# Fitting a nanobody to the helices of an RIIa domain

The site on this RIIa domain-containing protein from Oxymonadida poses a mixed chemical problem. Its helices place acidic side chains, which are costly to strip of water, beside aromatic and aliphatic surfaces that invite burial. A binder has to cover the nonpolar patches while leaving the carboxylates with hydrogen-bond partners. All structures and binding outcomes here come from computation, not measurement.

Target sequence: MDKGERIVLDERQKAQLEERSATMSEDYRRYVAEHPEIKQILSDFLCDVLTNKPEDVFQYGRDYFEAISKAYKEAT

Starting nanobody (VHH): QVQLQESGGGLVQAGGSLRLSCAASGGSIAGFAMGWFRQAPGKEREFVAASSPFGGRTYYADSVRGRFTISRDNAKNTVYLEMNSLKPEDTAVYYCAALVALLGDPYRAEDYNFWGQGTQVTVSS

Here is the predicted structure of the unmutated complex.
Amino acid sequence: MDKGERIVLDERQKAQLEERSATMSEDYRRYVAEHPEIKQILSDFLCDVLTNKPEDVFQYGRDYFEAISKAYKEAT
Amino acid sequence: QVQLQESGGGLVQAGGSLRLSCAASGGSIAGFAMGWFRQAPGKEREFVAASSPFGGRTYYADSVRGRFTISRDNAKNTVYLEMNSLKPEDTAVYYCAALVALLGDPYRAEDYNFWGQGTQVTVSS
Repeated sequence: MDKGERIVLDERQKAQLEERSATMSEDYRRYVAEHPEIKQILSDFLCDVLTNKPEDVFQYGRDYFEAISKAYKEAT
Repeated sequence: QVQLQESGGGLVQAGGSLRLSCAASGGSIAGFAMGWFRQAPGKEREFVAASSPFGGRTYYADSVRGRFTISRDNAKNTVYLEMNSLKPEDTAVYYCAALVALLGDPYRAEDYNFWGQGTQVTVSS
């Protein structure tokens, strides 16, 4: 007997949880694929930070995205 | 509006090296991913290399990986492509291009907003 009262999942309940987890993972993967800016943010900004190792990451991030904002205005 | 001008092309023997420069004016390159593309006669423009806005992330076509190096100097508003171990297959017009970071895929020529005029690189056997 366990140390308290717990709900023990049957095999059907376990299968249902596994299916939901797989569906959520597929949904997130599709969303990321449809939004290239997410991949670019994670790759480019993180690599820039880790390569340059600024002492003030917050100010660095401000400068980084401010530069992008100015470039966007230039292109539009 | 940013304007791009390539230089440094020319004729070189196979196995040789060249360094291309791309000078920008009319605006800063700091907010752009910068790329190099090339186009050989009768072929479509193809991706060569790209650099993230502050230079920490680089992208390369498989055909040039290990031989070409992209770099940038935002203070000089300039992008470079160092080309080593050149092959006749590298013969093309090389273009510098700027993509507003986060608005496109650095590999896709169609996503780039500004383009230079190109510089000819010819590699003789």

Numbering runs sequentially along each chain and follows no antibody scheme. Initially, the binder's CDR2 lies around target D44, D48 and Y64, its CDR3 stretches from target Q40 across I68 to A75, and its CDR1 meets target A71 and E74. Each mutant is made from the best design so far, the incumbent, and compared with it.

## CDR2 around target D48 and Y64

The first mutant is F54→M/G56→R/D105→E. Binder F54 rests against target D48, Y60 and Y64 and hydrogen-bonds to D48 through its backbone. G56 makes backbone bonds to target D48 and T51, while D105 has no lasting contact. The mutant ranks lower, and its position on the target cannot be modelled reliably. Replacing glycine may distort the turn around D48, but the edits cannot be separated.

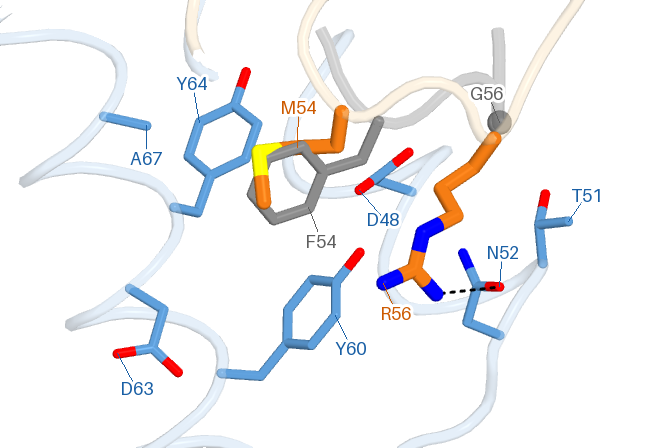
F54→M and G56→R near target D48, Y60 and Y64, with old side chains gray, new ones orange and target residues blue. The close-ups each come from a single predicted structure, whose polar contacts are dashed; the text counts only contacts that most of the models share.

P53→V replaces a CDR2 proline that touches target Y64. Predicted affinity is essentially unchanged, and the incumbent stays. Valine contacts both Y64 and I68 of the target, while binder Q1 loses touch with target E74. Either compact, nonpolar side chain seems adequate here.

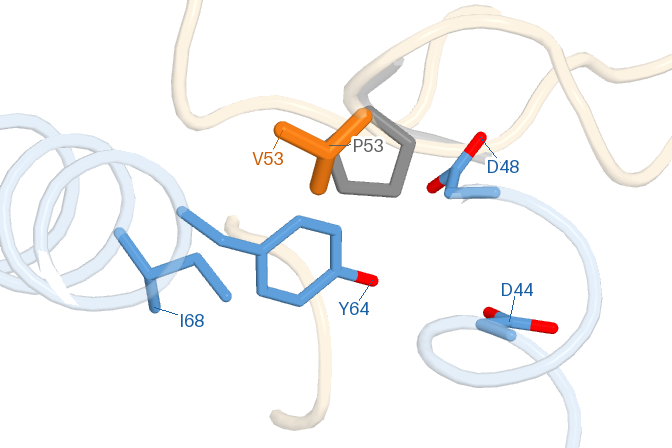
P53→V beside target Y64 and I68.

F54→R/L103→N changes the phenylalanine over target D48, Y60 and Y64, together with a CDR3 leucine against target Y72. Predicted affinity increases, and this mutant becomes the incumbent. R54 keeps the backbone bond to D48 and the packing with D48 and Y64, and N103 still meets Y72. The Y60 contact and binder G56's bond to target T51 disappear. Arginine's charge plausibly suits this acidic neighborhood, although no salt bridge appears and the gain could belong to either edit.

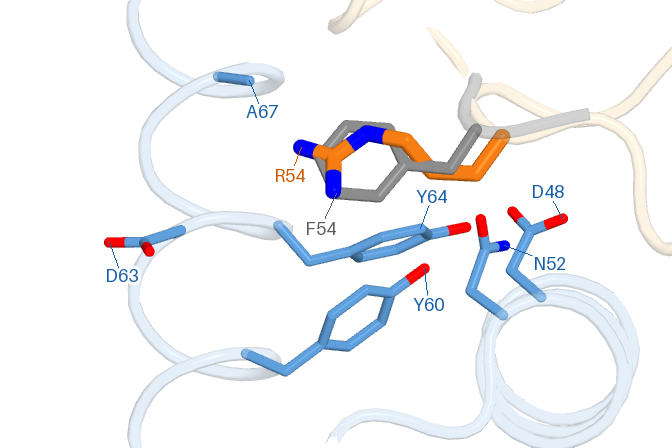
F54→R among target D48, Y60, D63 and Y64.

## CDR1 and CDR2 along the target helices

In G31→L/F32→W/R54→F, binder G31 only grazes target A67, I68 and A71, F32 leans on A71, and R54 lies against D48 and Y64. This combination is far inferior by the score and yields no dependable binding geometry. The starting design docked with F54, so the added bulk in CDR1 is the likelier reason the pose is lost.

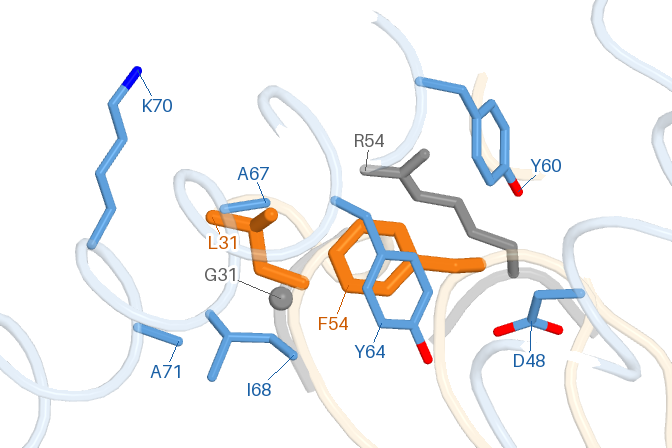
R54→F and G31→L laid onto the earlier design's pose, near target D48, Y64, A67, I68 and A71.

G56→Y/L102→I alters a glycine whose backbone bonds to target D48 and a CDR3 leucine that contacts target I41 and I68. Predicted affinity decreases sharply, and the model cannot settle on a placement. Tyrosine may disrupt the CDR2 turn, as arginine may have earlier, or isoleucine's branch near the backbone may fit poorly between the helices.

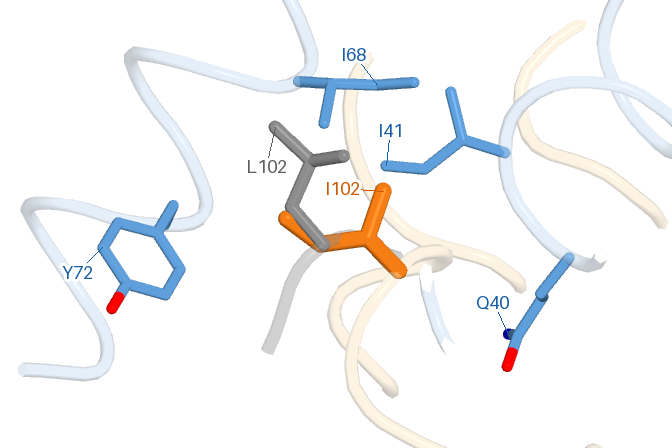
L102→I near target Q40, I41, I68 and Y72.

Next is S52→K/G104→H. Binder S52 touches target D44 and hydrogen-bonds to D48, and G104 makes a backbone bond to target Q40. The pair ranks lower. K52 forms a salt bridge with D44 but gives up D48, and H104 finds no stable partner. Binder R54 also loses D48, and P53 shifts from target Y64 to I68. The salt bridge and new contacts elsewhere apparently do not repay these losses, though neither edit is tested alone.

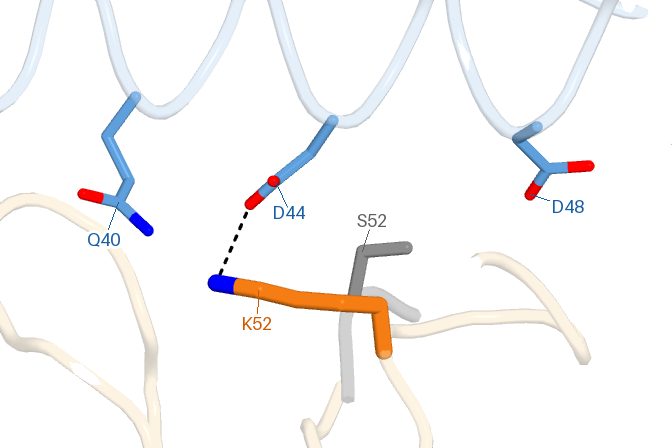
S52→K near target Q40, D44 and D48.

F32→Y adds a hydroxyl to the CDR1 ring resting on target A71. Predicted affinity increases greatly, and the mutant takes over as incumbent. Y32 keeps the packing and hydrogen-bonds to target E74 and the backbone of A71, while binder Q1, V2 and F114 lose contacts with E74. The hydroxyl probably supplies the polar partner this spot needs without appreciably changing the ring's shape.

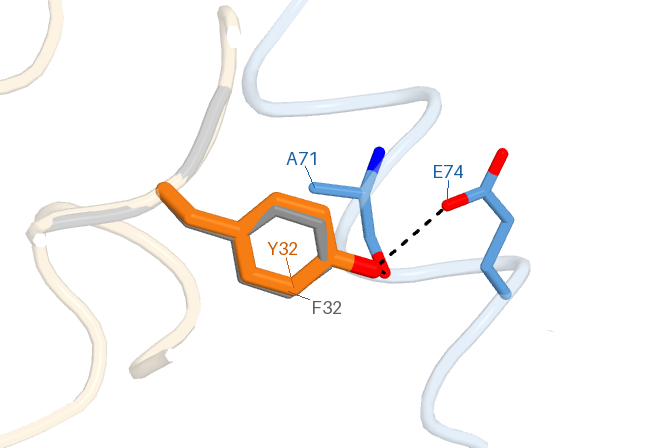
F32→Y beside target A71 and E74.

## CDR3 and CDR2 around target Q40 and D44

G104→Q puts a side chain on the glycine whose backbone bonds to target Q40. The mutant ranks far lower. Q104 touches target P36 but loses that bond, and binder P106 leaves Q40 as well. Nearby contacts rearrange, with binder Y59 now bonding to Q40 and L102 trading target F65 for Y72. Together with the histidine variant, this suggests that the loop needs glycine's small size or backbone freedom.

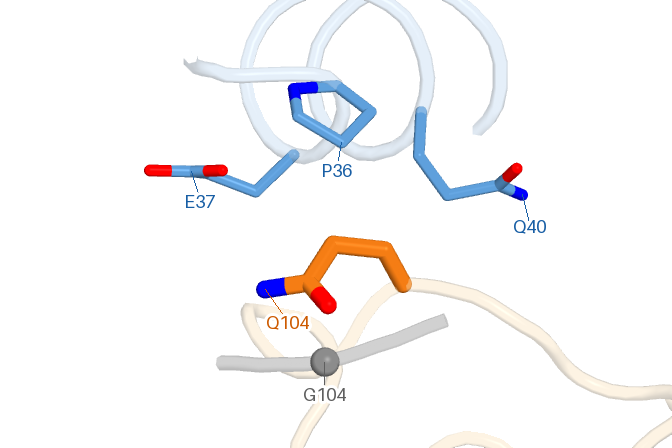
G104→Q near target P36, E37 and Q40.

R57→N/P106→V replaces an arginine that hydrogen-bonds to target S43 and lies against D44 and C47, along with the proline touching target Q40. By the score, the result is markedly inferior. N57 bonds to S43 and D44 and keeps C47, but V106 hardly reaches Q40, and binder L102 loses target F65. These losses point tentatively to a less well seated CDR3.

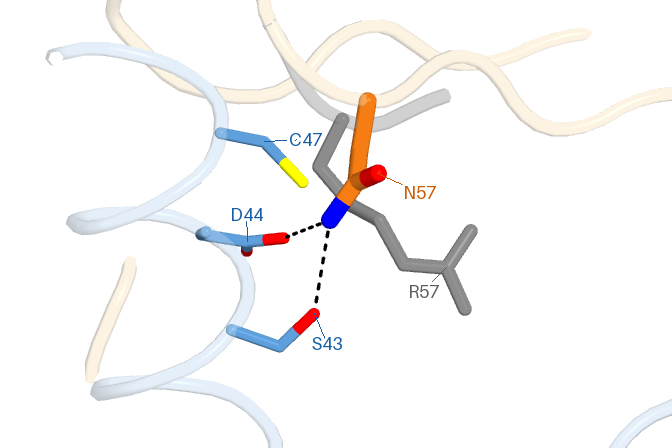
R57→N beside target S43, D44 and C47.

## The CDR1 and CDR2 face

G31→Q/Y32→I/R54→E changes the glycine skimming target A67, I68 and A71, the tyrosine bonded to A71 and E74, and the arginine at D48 and Y64, whose backbone now also bonds to target N52. Predicted affinity decreases steeply, with no trustworthy pose. Isoleucine lacks tyrosine's hydroxyl, glutamate brings negative charge toward D48, and glutamine may crowd the helix. Any of these could contribute.

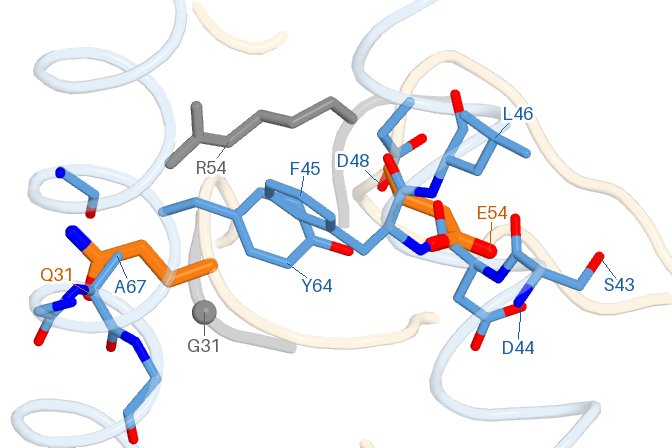
R54→E and G31→Q laid onto the earlier design's pose, near target D48, D63, Y64, A67 and I68.

## The nonpolar patch at target I41

L102→V shortens the CDR3 side chain that contacts target I41, F65 and I68. It ranks lower. Valine keeps I41 and I68 but falls short of F65. Elsewhere, binder Y32 loses its bond to target A71, and R57 its packing with D44. Leucine's length and more distant branch point probably fill this space better, which also fits the isoleucine variant.

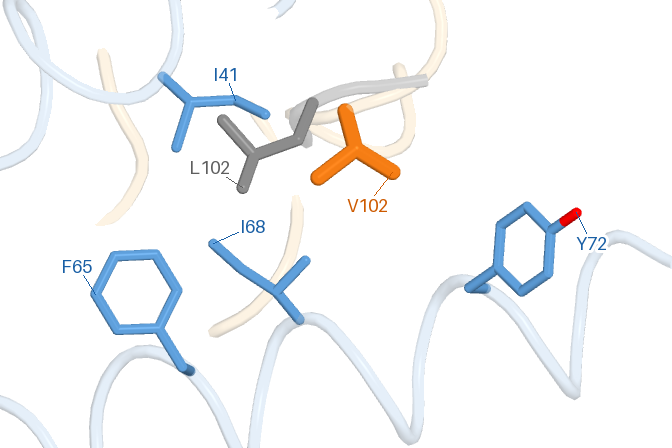
L102→V among target I41, F65, I68 and Y72.

## The acidic helix from target Q40 to D48

In G55→D/Y59→W, the glycine being replaced bonds to target D48 through its backbone, and the tyrosine hydrogen-bonds to target D44. This mutant is much inferior by the score, and its docking is unresolved. Aspartate may be repelled by D48, while tryptophan swaps a hydroxyl for a larger ring. The pair does not reveal which matters more.

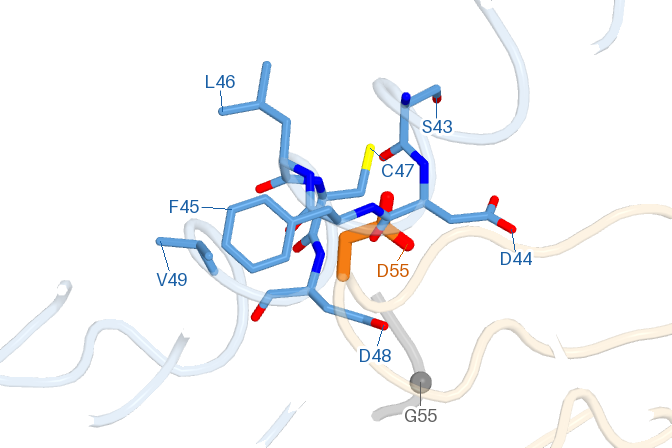
G55→D laid onto the earlier design's pose, near target D44, C47 and D48.

R57→N/L102→V combines edits to the arginine at target S43, D44 and C47 and the leucine at target I41, F65 and I68. Predicted affinity decreases. N57 again bonds to S43 and D44, and V102 again misses F65. The result resembles L102→V alone, so the shorter side chain could account for it.

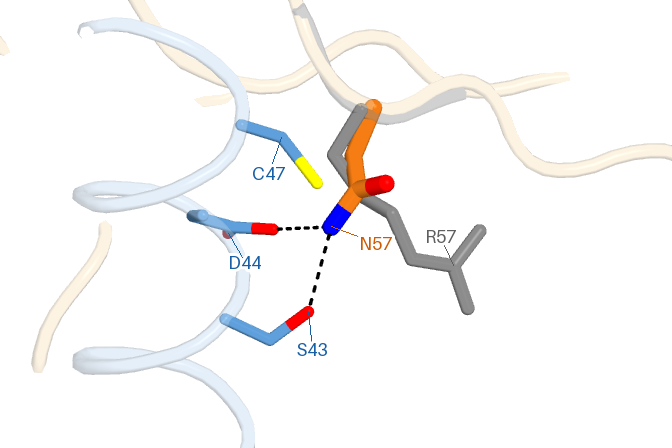
R57→N near target S43, D44 and C47, in the mutant that also carries L102→V.

R57→N by itself changes only the residue that bonds to target S43 and touches D44 and C47. It ranks about level with the incumbent and is not adopted. Asparagine keeps S43 and C47 and hydrogen-bonds to D44, perhaps compensating for the lost positive charge. The earlier pairs therefore probably suffered from their other edits, L102→V and P106→V.

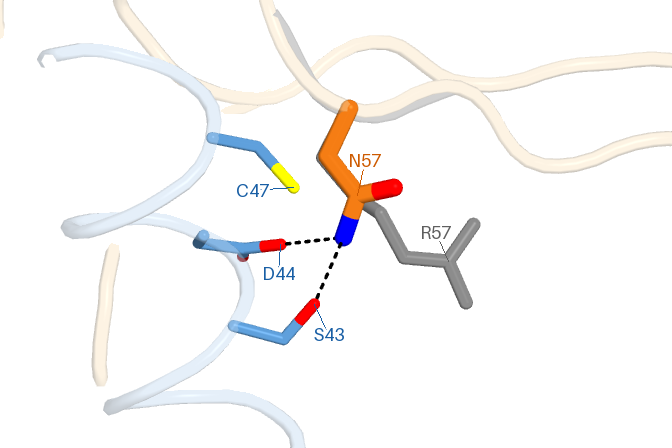
R57→N alone, with target S43, D44 and C47.

A33→N/R57→N/P106→V changes a CDR1 alanine without a persistent contact, the arginine at target S43, D44 and C47, and the proline on target Q40. The mutant is superior by the score and becomes the incumbent with all three edits. N33 and N57 hydrogen-bond to D44, while V106 packs with Q40 and bonds to it through the backbone. Binder Y59 gains packing with Q40 and D44, G104 loses its Q40 bond, and L102 exchanges target F65 and I68 for E37.

Because R57→N/P106→V ranked far lower against the same incumbent, A33→N makes the difference in this combination. Its bond to D44 may steady an arrangement in which valine can reach Q40. A33→N is never tested alone.

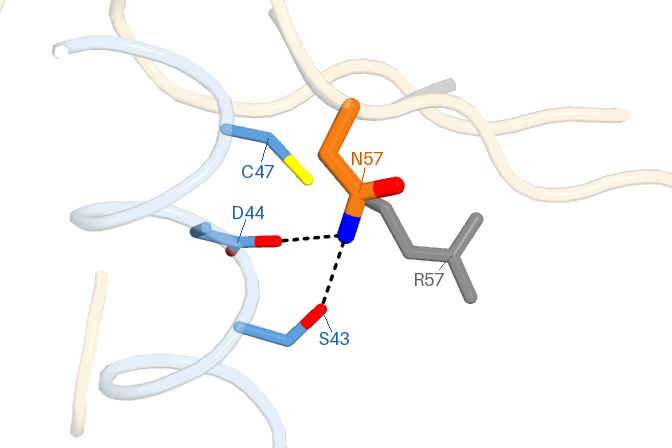
R57→N beside target S43, D44 and C47, in the mutant that also carries A33→N and P106→V.

N33→H/V106→S replaces the asparagine bonded to target D44 and the valine that both packs with and bonds to target Q40. Predicted affinity decreases substantially. H33 still bonds to D44, and S106 keeps the backbone bond to Q40 and adds a side-chain bond. However, both position 106 and binder Y59 lose their packing with Q40. That lost cover may outweigh the added bond, or histidine may fit less well than asparagine.

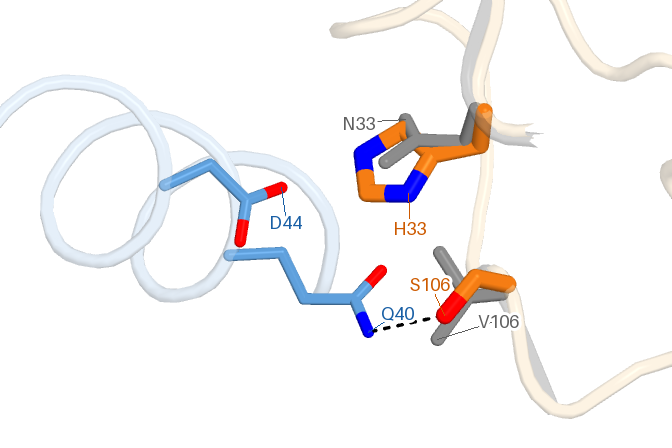
V106→S and N33→H near target Q40 and D44.

G55→D, this time alone, replaces the CDR2 glycine whose backbone bonds to target D48. It ranks far below the incumbent and gives no credible pose. Aspartate is thus enough to do the damage in this background, probably through repulsion from D48, strain in the turn, or both.

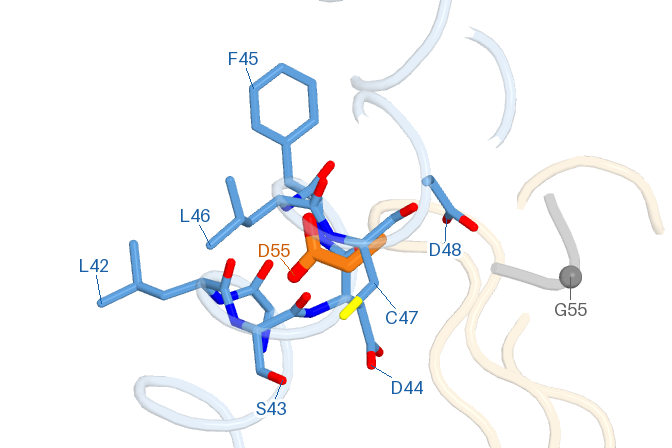
G55→D laid onto the earlier design's pose, beside target S43, D44, C47 and D48.

## What the site asks of a binder

The best design carries F32→Y/A33→N/F54→R/R57→N/L103→N/P106→V. It ranks far higher than the starting nanobody, and its interface is predicted with confidence.

Final sequence: QVQLQESGGGLVQAGGSLRLSCAASGGSIAGYNMGWFRQAPGKEREFVAASSPRGGNTYYADSVRGRFTISRDNAKNTVYLEMNSLKPEDTAVYYCAALVALNGDVYRAEDYNFWGQGTQVTVSS

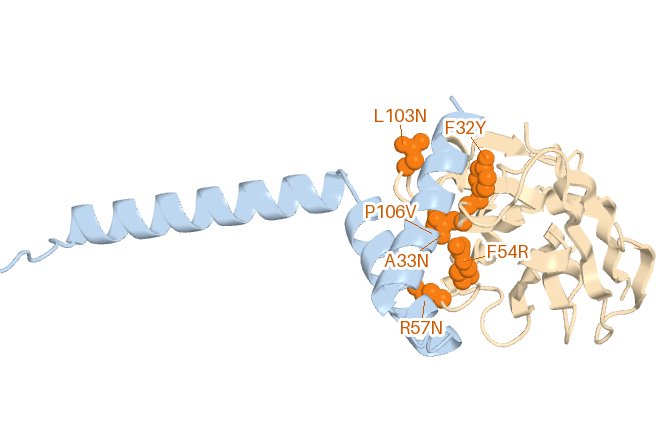
The final complex, with the target pale blue, the binder pale orange and side chains that differ from the start as orange spheres.

The predictions favor neutral hydrogen-bonding groups around the target's carboxylates. Tyrosine at binder position 32, covering target A71 and bonding to E74, is the clearest single gain. Target D44 is served by binder N33, N57 and Y59, although arginine does about as well at 57 when that position alone is varied. Target D48 is held by the small S52 side chain and the backbone of binder residues 54 to 56.

Nonpolar contacts complete the modelled interface. Target Y64 takes proline or valine at binder position 53, with R54 alongside. Binder V100, A101 and N103 cover target I68, A71 and Y72, and leucine is preferred to valine at 102, against target I41. Valine at 106 suits target Q40 in the design with N33, but fares poorly in the mutant without it.

The predictions argue against aspartate at binder position 55 and for keeping glycine at 104. Glycine is also the safer choice at 31 and 56, though replacements there were tested only alongside other edits. Above all, they discourage trading close packing or the backbone bonds to target D48 for an extra salt bridge or hydrogen bond.